The target is an anti-sigma factor antagonist from Actinomycetota, a class of protein that regulates transcription by binding anti-sigma factors.

Target sequence: MSGAEATEFSVETIGSAHGAPVLAVHGQADLHTAPELRAAITNAIDGGAKGMVVDLSEATFIDSMTLGVLLGAVKRLRPTGGKVGIVCVDPHIRRIFEITLLDRVFSIHTDRAGALAVADGSA

The site poses a mixed chemical problem. Two target helices and nearby loops present greasy side chains (Leu67, Leu71, Ile96, Ile99, Leu101, Leu102) among charged ones: Arg95, Arg104, Lys75 and Arg78 are basic, Glu98 acidic. A binder must cover the first group without leaving the second unanswered. The starting design is an 80-residue helical minibinder.

Starting binder sequence: MTLEELGELVAEKFKEKYDPENATPEDAQEFKEEFKKTDEYEEIGEEIKKELGIDDLTPHELDFFIVAQAYMFIERIQSQ

Folding the sequences together gives this model.
């Protein structure tokens, strides 16, 4: 555990015996924390995940470095038809996905249930 | 102009300096830092506001648009 900057950001991986993992992001998602999010995504995929949810409900900020990490997940899952679902409730963060047309790349939802239905194919 | 057309303009500007077949995510970030110093950056911001009917586009949102279009362009080319 490093200084205050590291304690403000976290990624919690919530696994399910029946479905895609949820990567719950807390705090500032930026260039300093992008490697931690990338590692969590990599670990999930290496562990057999065929889809996943990235939950941004507790994220206070997202930058373009974090976007690169999320698009890497999409690229890694595409060959097997896997999806990345995003949970996003903050209107400022949602607007970023809409303005950039990234809502055509990610499945954007307001809660985990909707995102999981897409990510694990149980809709 | 539509957001898609504005995205293609960004992609064309990216291609002027970076080879999309070999570009990296770091190149997209470097591109954004250079692009925000140009008149085209401000012009794209104004076009986005016009297209969406908004007047409150932030620099963060515009920066994100620029980088996202570069990222998606790189991915499109490298996945062909």
């Amino acid at each position: 555990m490093s200084g205050a900057e590291a304690t403000e950001f976290s990624v919690e991986t919530i696994g399910s015996a029946h479905g895609a993992p949820v990567l719950a992001v807390h705090g500032q998602a930026d260039l300093h924390t992008a490697p931690e999010l990338r590692a969590a995504i990599t670990n999930a995929i290496d562990g057999g995940a065929k889809g996943m949810v990235v939950d941004l409900s507790e994220a206070t900020f997202i930058d373009s470095m974090t976007l690169g990490v999320l698009l890497g997940a999409v690229k890694r899952l595409r060959p097997t038809g896997g999806k990345v679902g995003i949970v996003c409730v903050d209107p400022h963060i949602r607007r970023i996905f809409e303005i950039t047309l990234l809502d055509r790349v990610f499945s954007i939802h307001t809660d985990r249930a909707g995102a999981l239905a897409v990510a694990d194919g149980s809709a | 102009m539509t957001l898609e057309e504005l995205g293609e303009l960004v992609a064309e500007k990216f291609k002027e300096k970076y080879d999309p077949e070999n570009a990296t995510p770091e190149d997209a970030q470097e591109f954004k830092e250079e692009f925000k110093k140009t008149d085209e950056y401000e012009e794209i911001g104004e076009e986005i506001k016009k297209e969406l009917g908004i007047d409150d586009l932030t620099p963060h949102e515009l920066d994100f648009f620029i980088v996202a279009q570069a990222y998606m362009f790189i991915e499109r080319i490298q996945s062909q």

Its fourth helix supplies most of the contacts, from His60 to Glu75. Leu3 and Glu4 on helix 1, Gln29 on helix 2, Leu52 on helix 3 and the loop residue Asp56 add the rest. Each variant is compared with the parent sequence, meaning the best design so far, and replaces it only if computed binding improves. All structures and all effects on binding described here are calculated, not measured in a laboratory, and whether any of these designs really binds is unknown.

## Variant 1: glutamine 69 to leucine

Gln69 lies on helix 4, where its side chain hydrogen-bonds to the backbone of target Thr100. With the change to leucine, computed binding goes down sharply, and the parent sequence stays. The model no longer places the residue reliably, so no new contacts can be read. Leucine cannot make the lost hydrogen bond, which probably contributes.

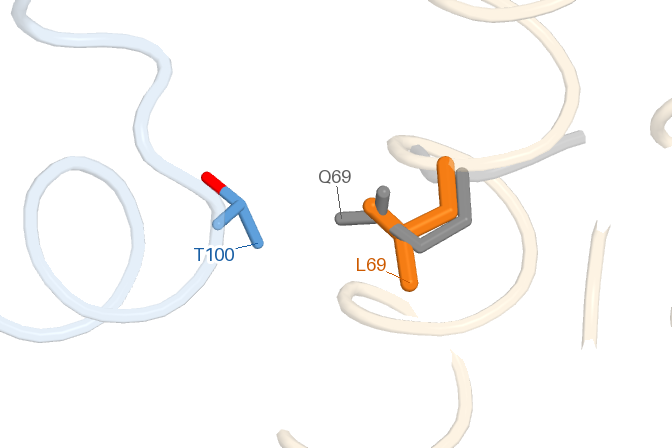
Glutamine 69 to leucine near target Thr100, with the old side chain in gray, the new one in orange and the target in blue. Dashes in these pictures mark polar contacts in a single prediction; a bond that most other predictions lack is treated as absent in the text.

## Variant 2: phenylalanine 65 to glycine

Phe65, also on helix 4, rests its ring against target Ile99 and Thr100. The change to glycine is predicted to weaken binding, and the parent sequence is kept. Only a faint contact with Thr100 remains. The likely reason is simple: glycine has no side chain with which to cover Ile99.

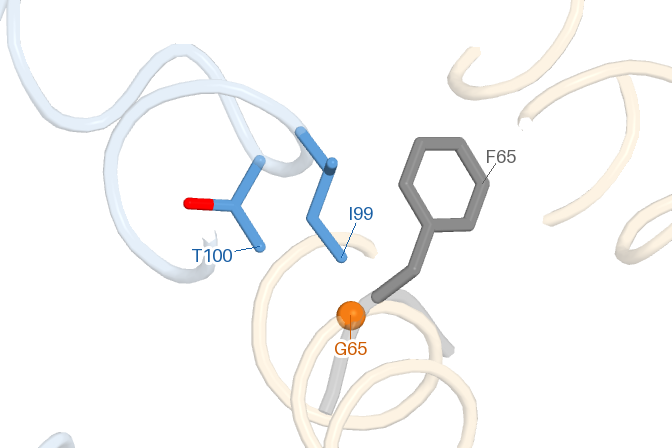
Phenylalanine 65 to glycine, with target Ile99 and Thr100.

## Variant 3: alanine 68 to leucine

Ala68 is a small helix 4 residue that sits against target Thr100. Replacing it with leucine sends computed binding down by a large margin, so the parent sequence stands. The position of the new side chain is not predicted with confidence. Leucine is much bulkier than alanine, and there may be too little room for it.

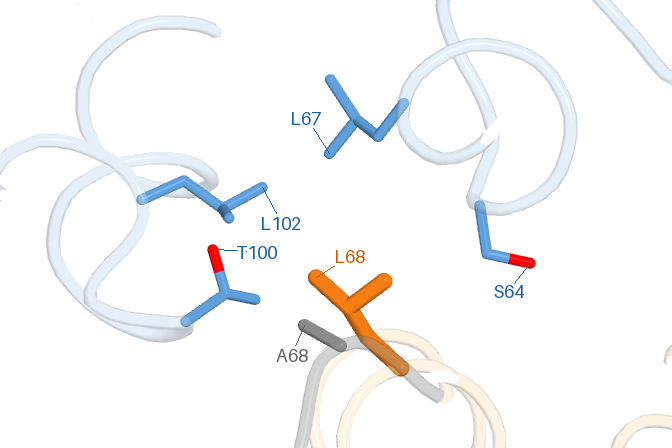
Alanine 68 to leucine, with target Ser64, Leu67, Thr100 and Leu102.

## Variant 4: phenylalanine 65 to threonine

This change returns to Phe65 and its contacts with target Ile99 and Thr100, now testing a small, partly polar side chain. It too is predicted to weaken binding, and the parent sequence is retained. Thr65 still reaches Thr100 but loses Ile99, which suggests that the smaller side chain covers too little greasy surface.

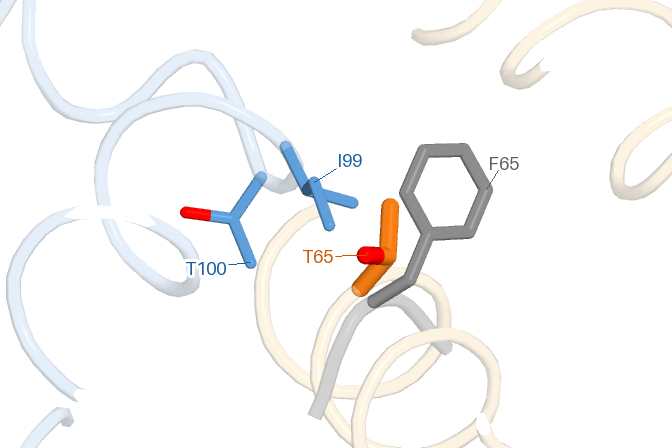
Phenylalanine 65 to threonine, with target Ile99 and Thr100.

## Variant 5: leucine 52 to arginine

Leu52, on helix 3, lies against target Ile99. Changing it to arginine is predicted to strengthen binding, and this variant becomes the parent sequence. Arg52 gives up the Ile99 contact and lightly meets Glu98, while His60 gains a contact with target Asp63. Opposite charges on Arg52 and Glu98 plausibly help.

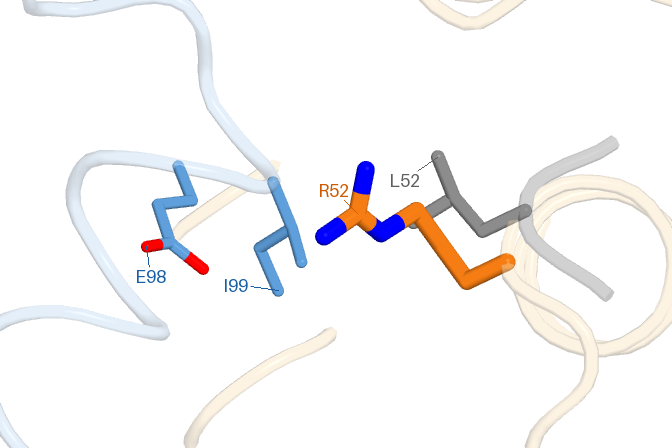
Leucine 52 to arginine, with target Glu98 and Ile99.

## Variant 6: aspartate 56 to tryptophan, glutamate 61 to threonine, serine 79 to isoleucine

Asp56, in the loop before helix 4, pairs its charge with target Arg95 and also hydrogen-bonds to it through its own backbone. Glu61 forms a second salt bridge to Arg95, and Ser79 grazes Arg78. With all three changed, computed binding goes down heavily, leaving the parent sequence in place. Trp56 has no steady contact; Thr61 touches Ile99, and Ile79 reaches Leu101 and Arg104. Losing both acidic partners of Arg95 is a likely cause, though the three effects cannot be separated.

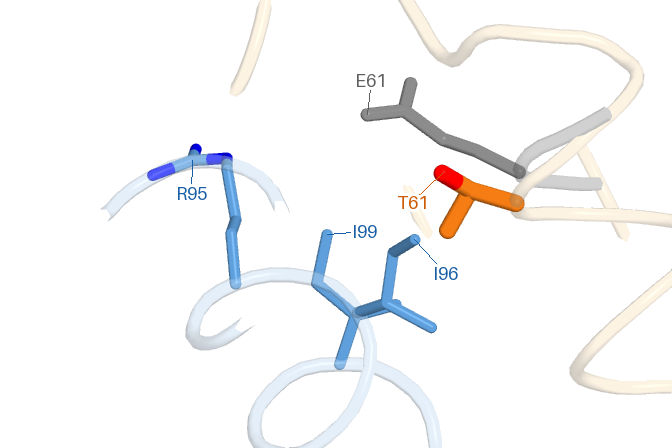
Glutamate 61 to threonine, with target Arg95, Ile96 and Ile99.

## Variant 7: histidine 60 to asparagine

His60, near the start of helix 4, touches target Phe61 and Asp63, and its side chain hydrogen-bonds to the backbone of Ile62. The change to asparagine is predicted to weaken binding, and the parent sequence remains. Asn60 keeps all of those contacts, so they do not explain the result. Farther along the helix, Phe65 loses Ile99, Ala68 loses Thr100 and Tyr71 loses Leu67, which may account for the drop.

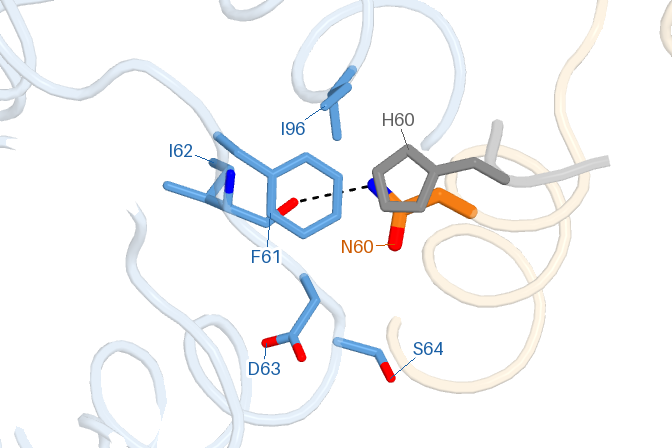
Histidine 60 to asparagine, with target Phe61, Ile62, Asp63, Ser64 and Ile96.

## Variant 8: phenylalanine 64 to alanine

Phe64 spreads its ring over target Ile62, Asp63, Ser64, Leu67 and Ile96. Trimmed to alanine, the design goes up in computed binding and becomes the parent sequence. Ala64 makes only light contacts, and Tyr71 loses Leu67 and Gly68, while Glu75 gains contact with Lys75. The contacts do not explain why giving up so much surface should help.

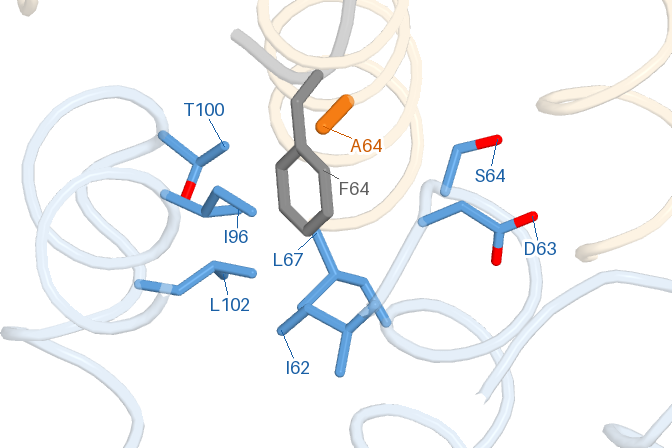
Phenylalanine 64 to alanine, with target Ile62, Asp63, Ser64, Leu67, Ile96, Thr100 and Leu102.

## Variant 9: leucine 57 to glutamate, phenylalanine 65 to isoleucine, alanine 68 to methionine

Leu57, in the loop, only brushes target Arg95 and Ile99. Phe65 covers Ile99 and Thr100, and Ala68 sits against Thr100 and Leu102. Together, these changes are predicted to weaken binding severely, and the parent sequence holds. None of the new side chains is placed with confidence. Methionine's extra bulk at position 68 is one possible cause, but the combination hides which change matters.

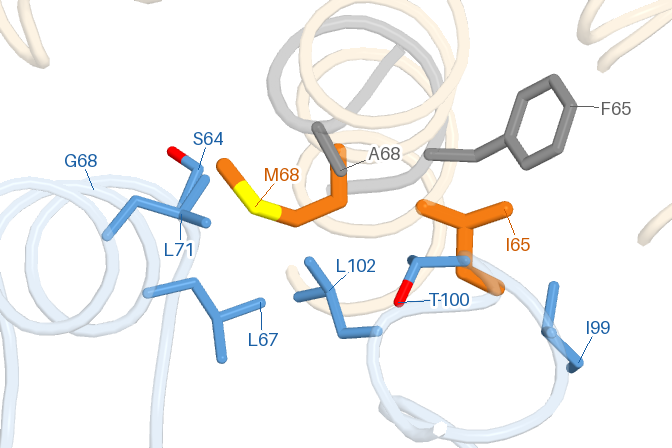
Alanine 68 to methionine and phenylalanine 65 to isoleucine, with target Ser64, Leu67, Gly68, Leu71, Ile99, Thr100 and Leu102.

## Variant 10: leucine 3 to phenylalanine

Leu3, on helix 1, nestles against target Ile99 and Leu101. After the change to phenylalanine, computed binding goes down by a wide margin, and the parent sequence is unchanged. Phe3 keeps Leu101 but loses Ile99. Elsewhere, Leu57 gains Ile99 and Glu61 gains contact with Arg95, but the salt bridge between Arg52 and target Glu98 disappears. The larger ring may fit poorly here and disturb its surroundings.

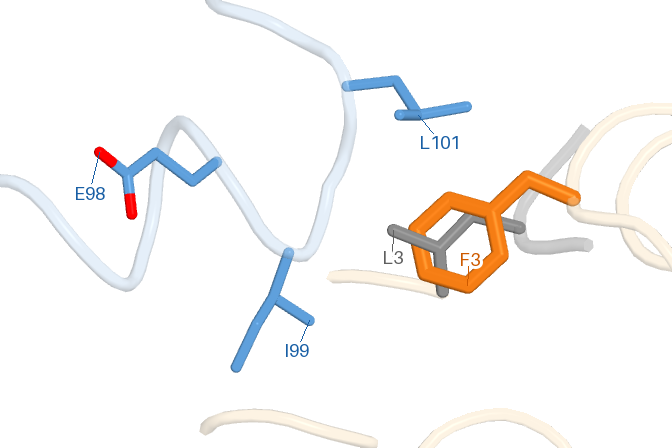
Leucine 3 to phenylalanine, with target Glu98, Ile99 and Leu101.

## Variant 11: glutamine 29 to lysine, arginine 52 to aspartate, alanine 68 to lysine

Gln29, on helix 2, touches target Met65, and its side chain hydrogen-bonds to the backbone of Ser64. Arg52 forms a salt bridge with Glu98, and Ala68 meets Thr100 and Leu102. The triple change is predicted to weaken binding greatly, so the parent sequence carries on. No reliable placement is available for the new residues. Aspartate 52 would set like charges against each other at Glu98, a probable penalty, though not one that can be isolated.

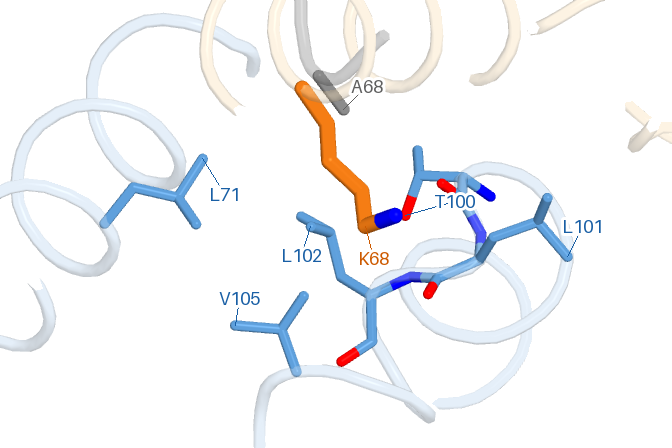
Alanine 68 to lysine, laid onto the earlier design's pose, with target Leu71, Thr100, Leu101, Leu102 and Val105.

## Variant 12: aspartate 56 to phenylalanine, phenylalanine 65 to histidine, valine 67 to leucine

Asp56 holds target Arg95 by a salt bridge and a backbone hydrogen bond, Phe65 covers Ile99 and Thr100, and Val67 rests on Ser64. Computed binding goes down with this set of changes, and the parent sequence stays. Phe56 keeps the backbone hydrogen bond but not the salt bridge. His65 hydrogen-bonds through its side chain to the backbone of Ile99, and Leu67 stays on Ser64. Lys32 and Ile48 gain contacts with Ser64 and Ile99, while Gln29 loses its hydrogen bond. The more polar ring at 65 may cover the greasy surface less well, but the changes remain entangled.

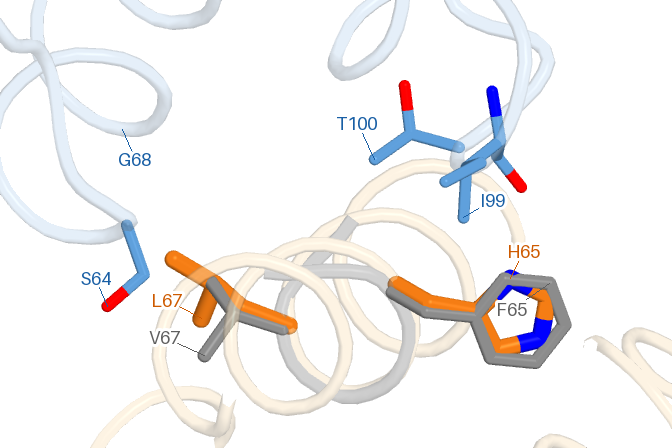
Phenylalanine 65 to histidine and valine 67 to leucine, with target Ser64, Gly68, Ile99 and Thr100.

## Variant 13: aspartate 56 to tyrosine

Here Asp56, with its salt bridge and backbone hydrogen bond to target Arg95, changes alone. Computed binding is essentially unchanged, and the parent sequence is kept. Tyr56 retains the backbone hydrogen bond and loses the salt bridge, while Glu61 gains contact with Arg95. That gain may offset the loss of charge.

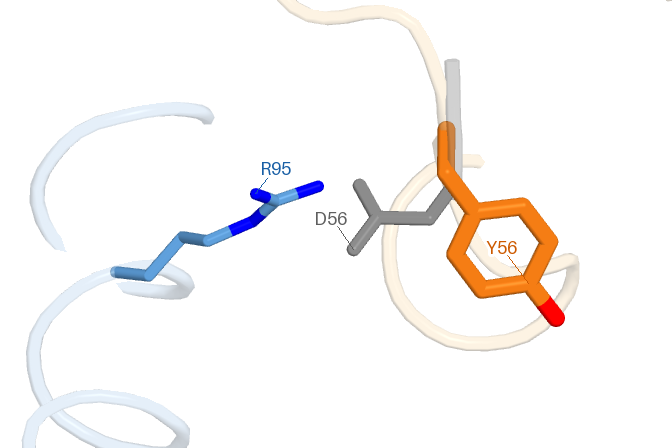
Aspartate 56 to tyrosine, with target Arg95.

## Variant 14: alanine 68 to valine, glutamine 69 to lysine, tyrosine 71 to leucine

Ala68 touches target Thr100 and Leu102. The side chain of Gln69 hydrogen-bonds to the backbone of Thr100, and that of Tyr71 does the same with Gly72 while resting on target Leu71. The three changes together are predicted to strengthen binding, and this variant becomes the parent sequence. Val68 adds Leu67 to its contacts, Lys69 keeps the hydrogen bond and also lies against Thr100, and binder Leu71 stays on target Leu71. Glu75 gains Arg78, although Gln29 loses its hydrogen bond and Met72 loses Leu102. Modestly greater greasy contact at position 68 may help, but no single change can be credited.

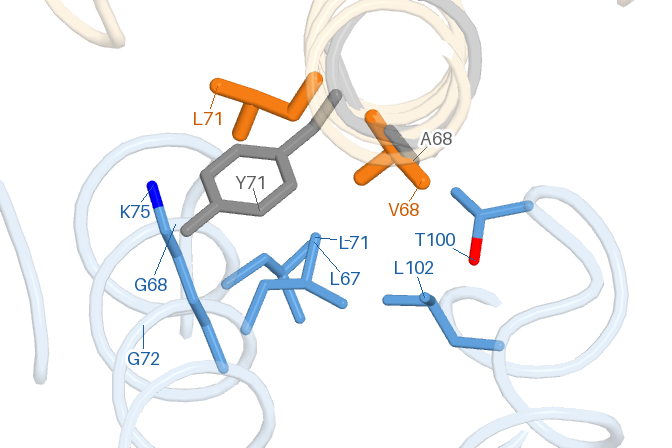
Alanine 68 to valine and tyrosine 71 to leucine, with target Leu67, Gly68, Leu71, Gly72, Lys75, Thr100 and Leu102.

## Variant 15: methionine 72 to threonine

Met72, late in helix 4, makes only glancing contact with target Thr100, Leu102 and Val105. The change to threonine leaves computed binding about where it was, and the parent sequence stays. Thr72 sits against target Leu71 instead, and His60 gains Ile96. With so little contact to lose, the position is plausibly tolerant.

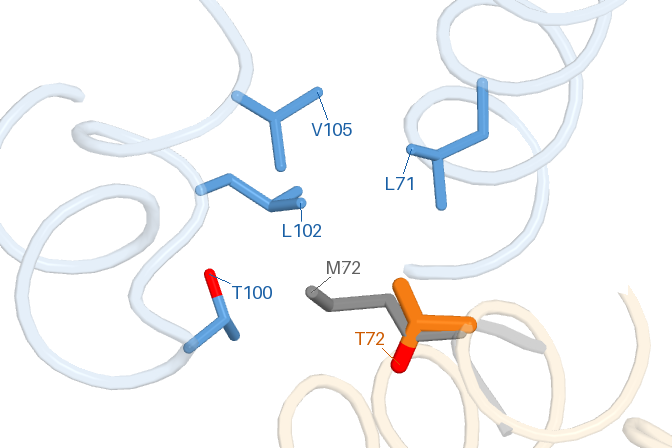
Methionine 72 to threonine, with target Leu71, Thr100, Leu102 and Val105.

## Variant 16: arginine 52 to asparagine

Arg52 forms its salt bridge with target Glu98. Changed to asparagine, it is predicted to weaken binding by a large amount, and the parent sequence remains. Asn52 only skims Glu98 and Ile99. Ile48, Ile54 and Phe65 gain contacts, but Glu75 loses its contact and salt bridge with Arg78. Asparagine carries no charge to pair with Glu98, which probably matters.

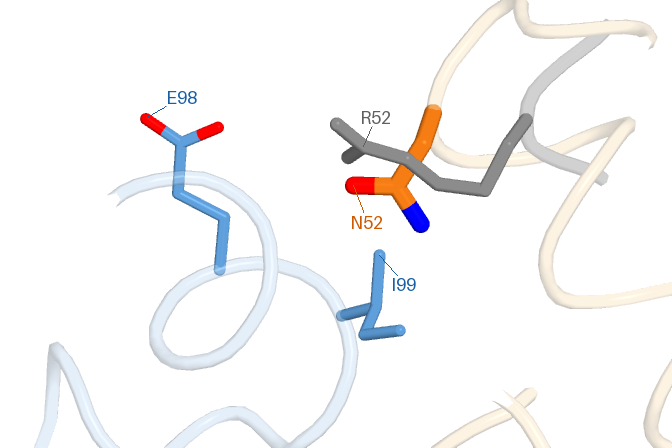
Arginine 52 to asparagine, with target Glu98 and Ile99.

## The final sequence and what the target favors

The best design overall is the one reached with valine 68, lysine 69 and leucine 71, which also carries arginine 52 and alanine 64. Its computed binding is far stronger than that of the starting design.

Final binder sequence: MTLEELGELVAEKFKEKYDPENATPEDAQEFKEEFKKTDEYEEIGEEIKKERGIDDLTPHELDAFIVVKALMFIERIQSQ

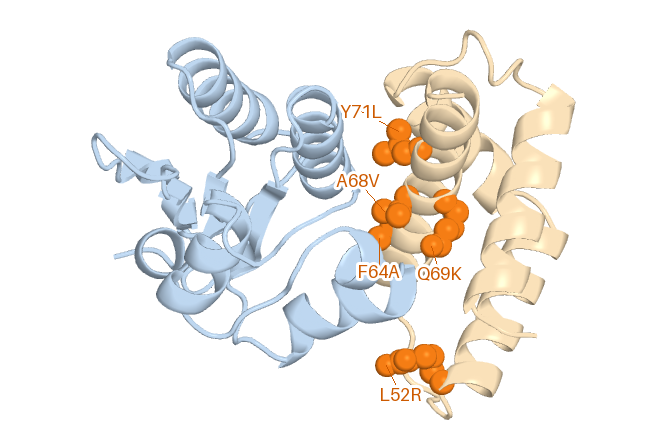
The whole final complex, with the target in pale blue, the binder in pale orange and the side chains that differ from the start as orange spheres.

The predictions favor a binder that matches each part of this mixed surface in kind. Position 52 wants a positive charge facing Glu98: arginine does better than leucine or asparagine, and aspartate appears only in a variant that falls. Position 65 wants the broad, greasy ring of phenylalanine over Ile99; glycine and threonine each weaken predicted binding, and isoleucine and histidine occur only in weaker combinations. Leucine suits position 3, where phenylalanine is costly.

Size matters along helix 4. Position 68 favors a small side chain such as alanine or valine. Leucine fails there alone, and methionine and lysine appear in losing sets. Position 64 does better with alanine than with phenylalanine, for reasons the contacts leave open. Position 69 calls for a side chain that can hydrogen-bond to the backbone of Thr100, as glutamine and lysine do and leucine cannot. Histidine is preferred to asparagine at position 60.

Arg95 is met by Asp56 and Glu61. Tyrosine is tolerated at 56, so that salt bridge alone is not essential, but losing both acids coincides with a large predicted drop. Position 72 is permissive. Glu4 and Glu75, which pair with basic target residues, are untested and are sensibly left alone. The main things to avoid are extra bulk at position 68, lost greasy cover over Ile99 and an uncharged or negative residue opposite Glu98.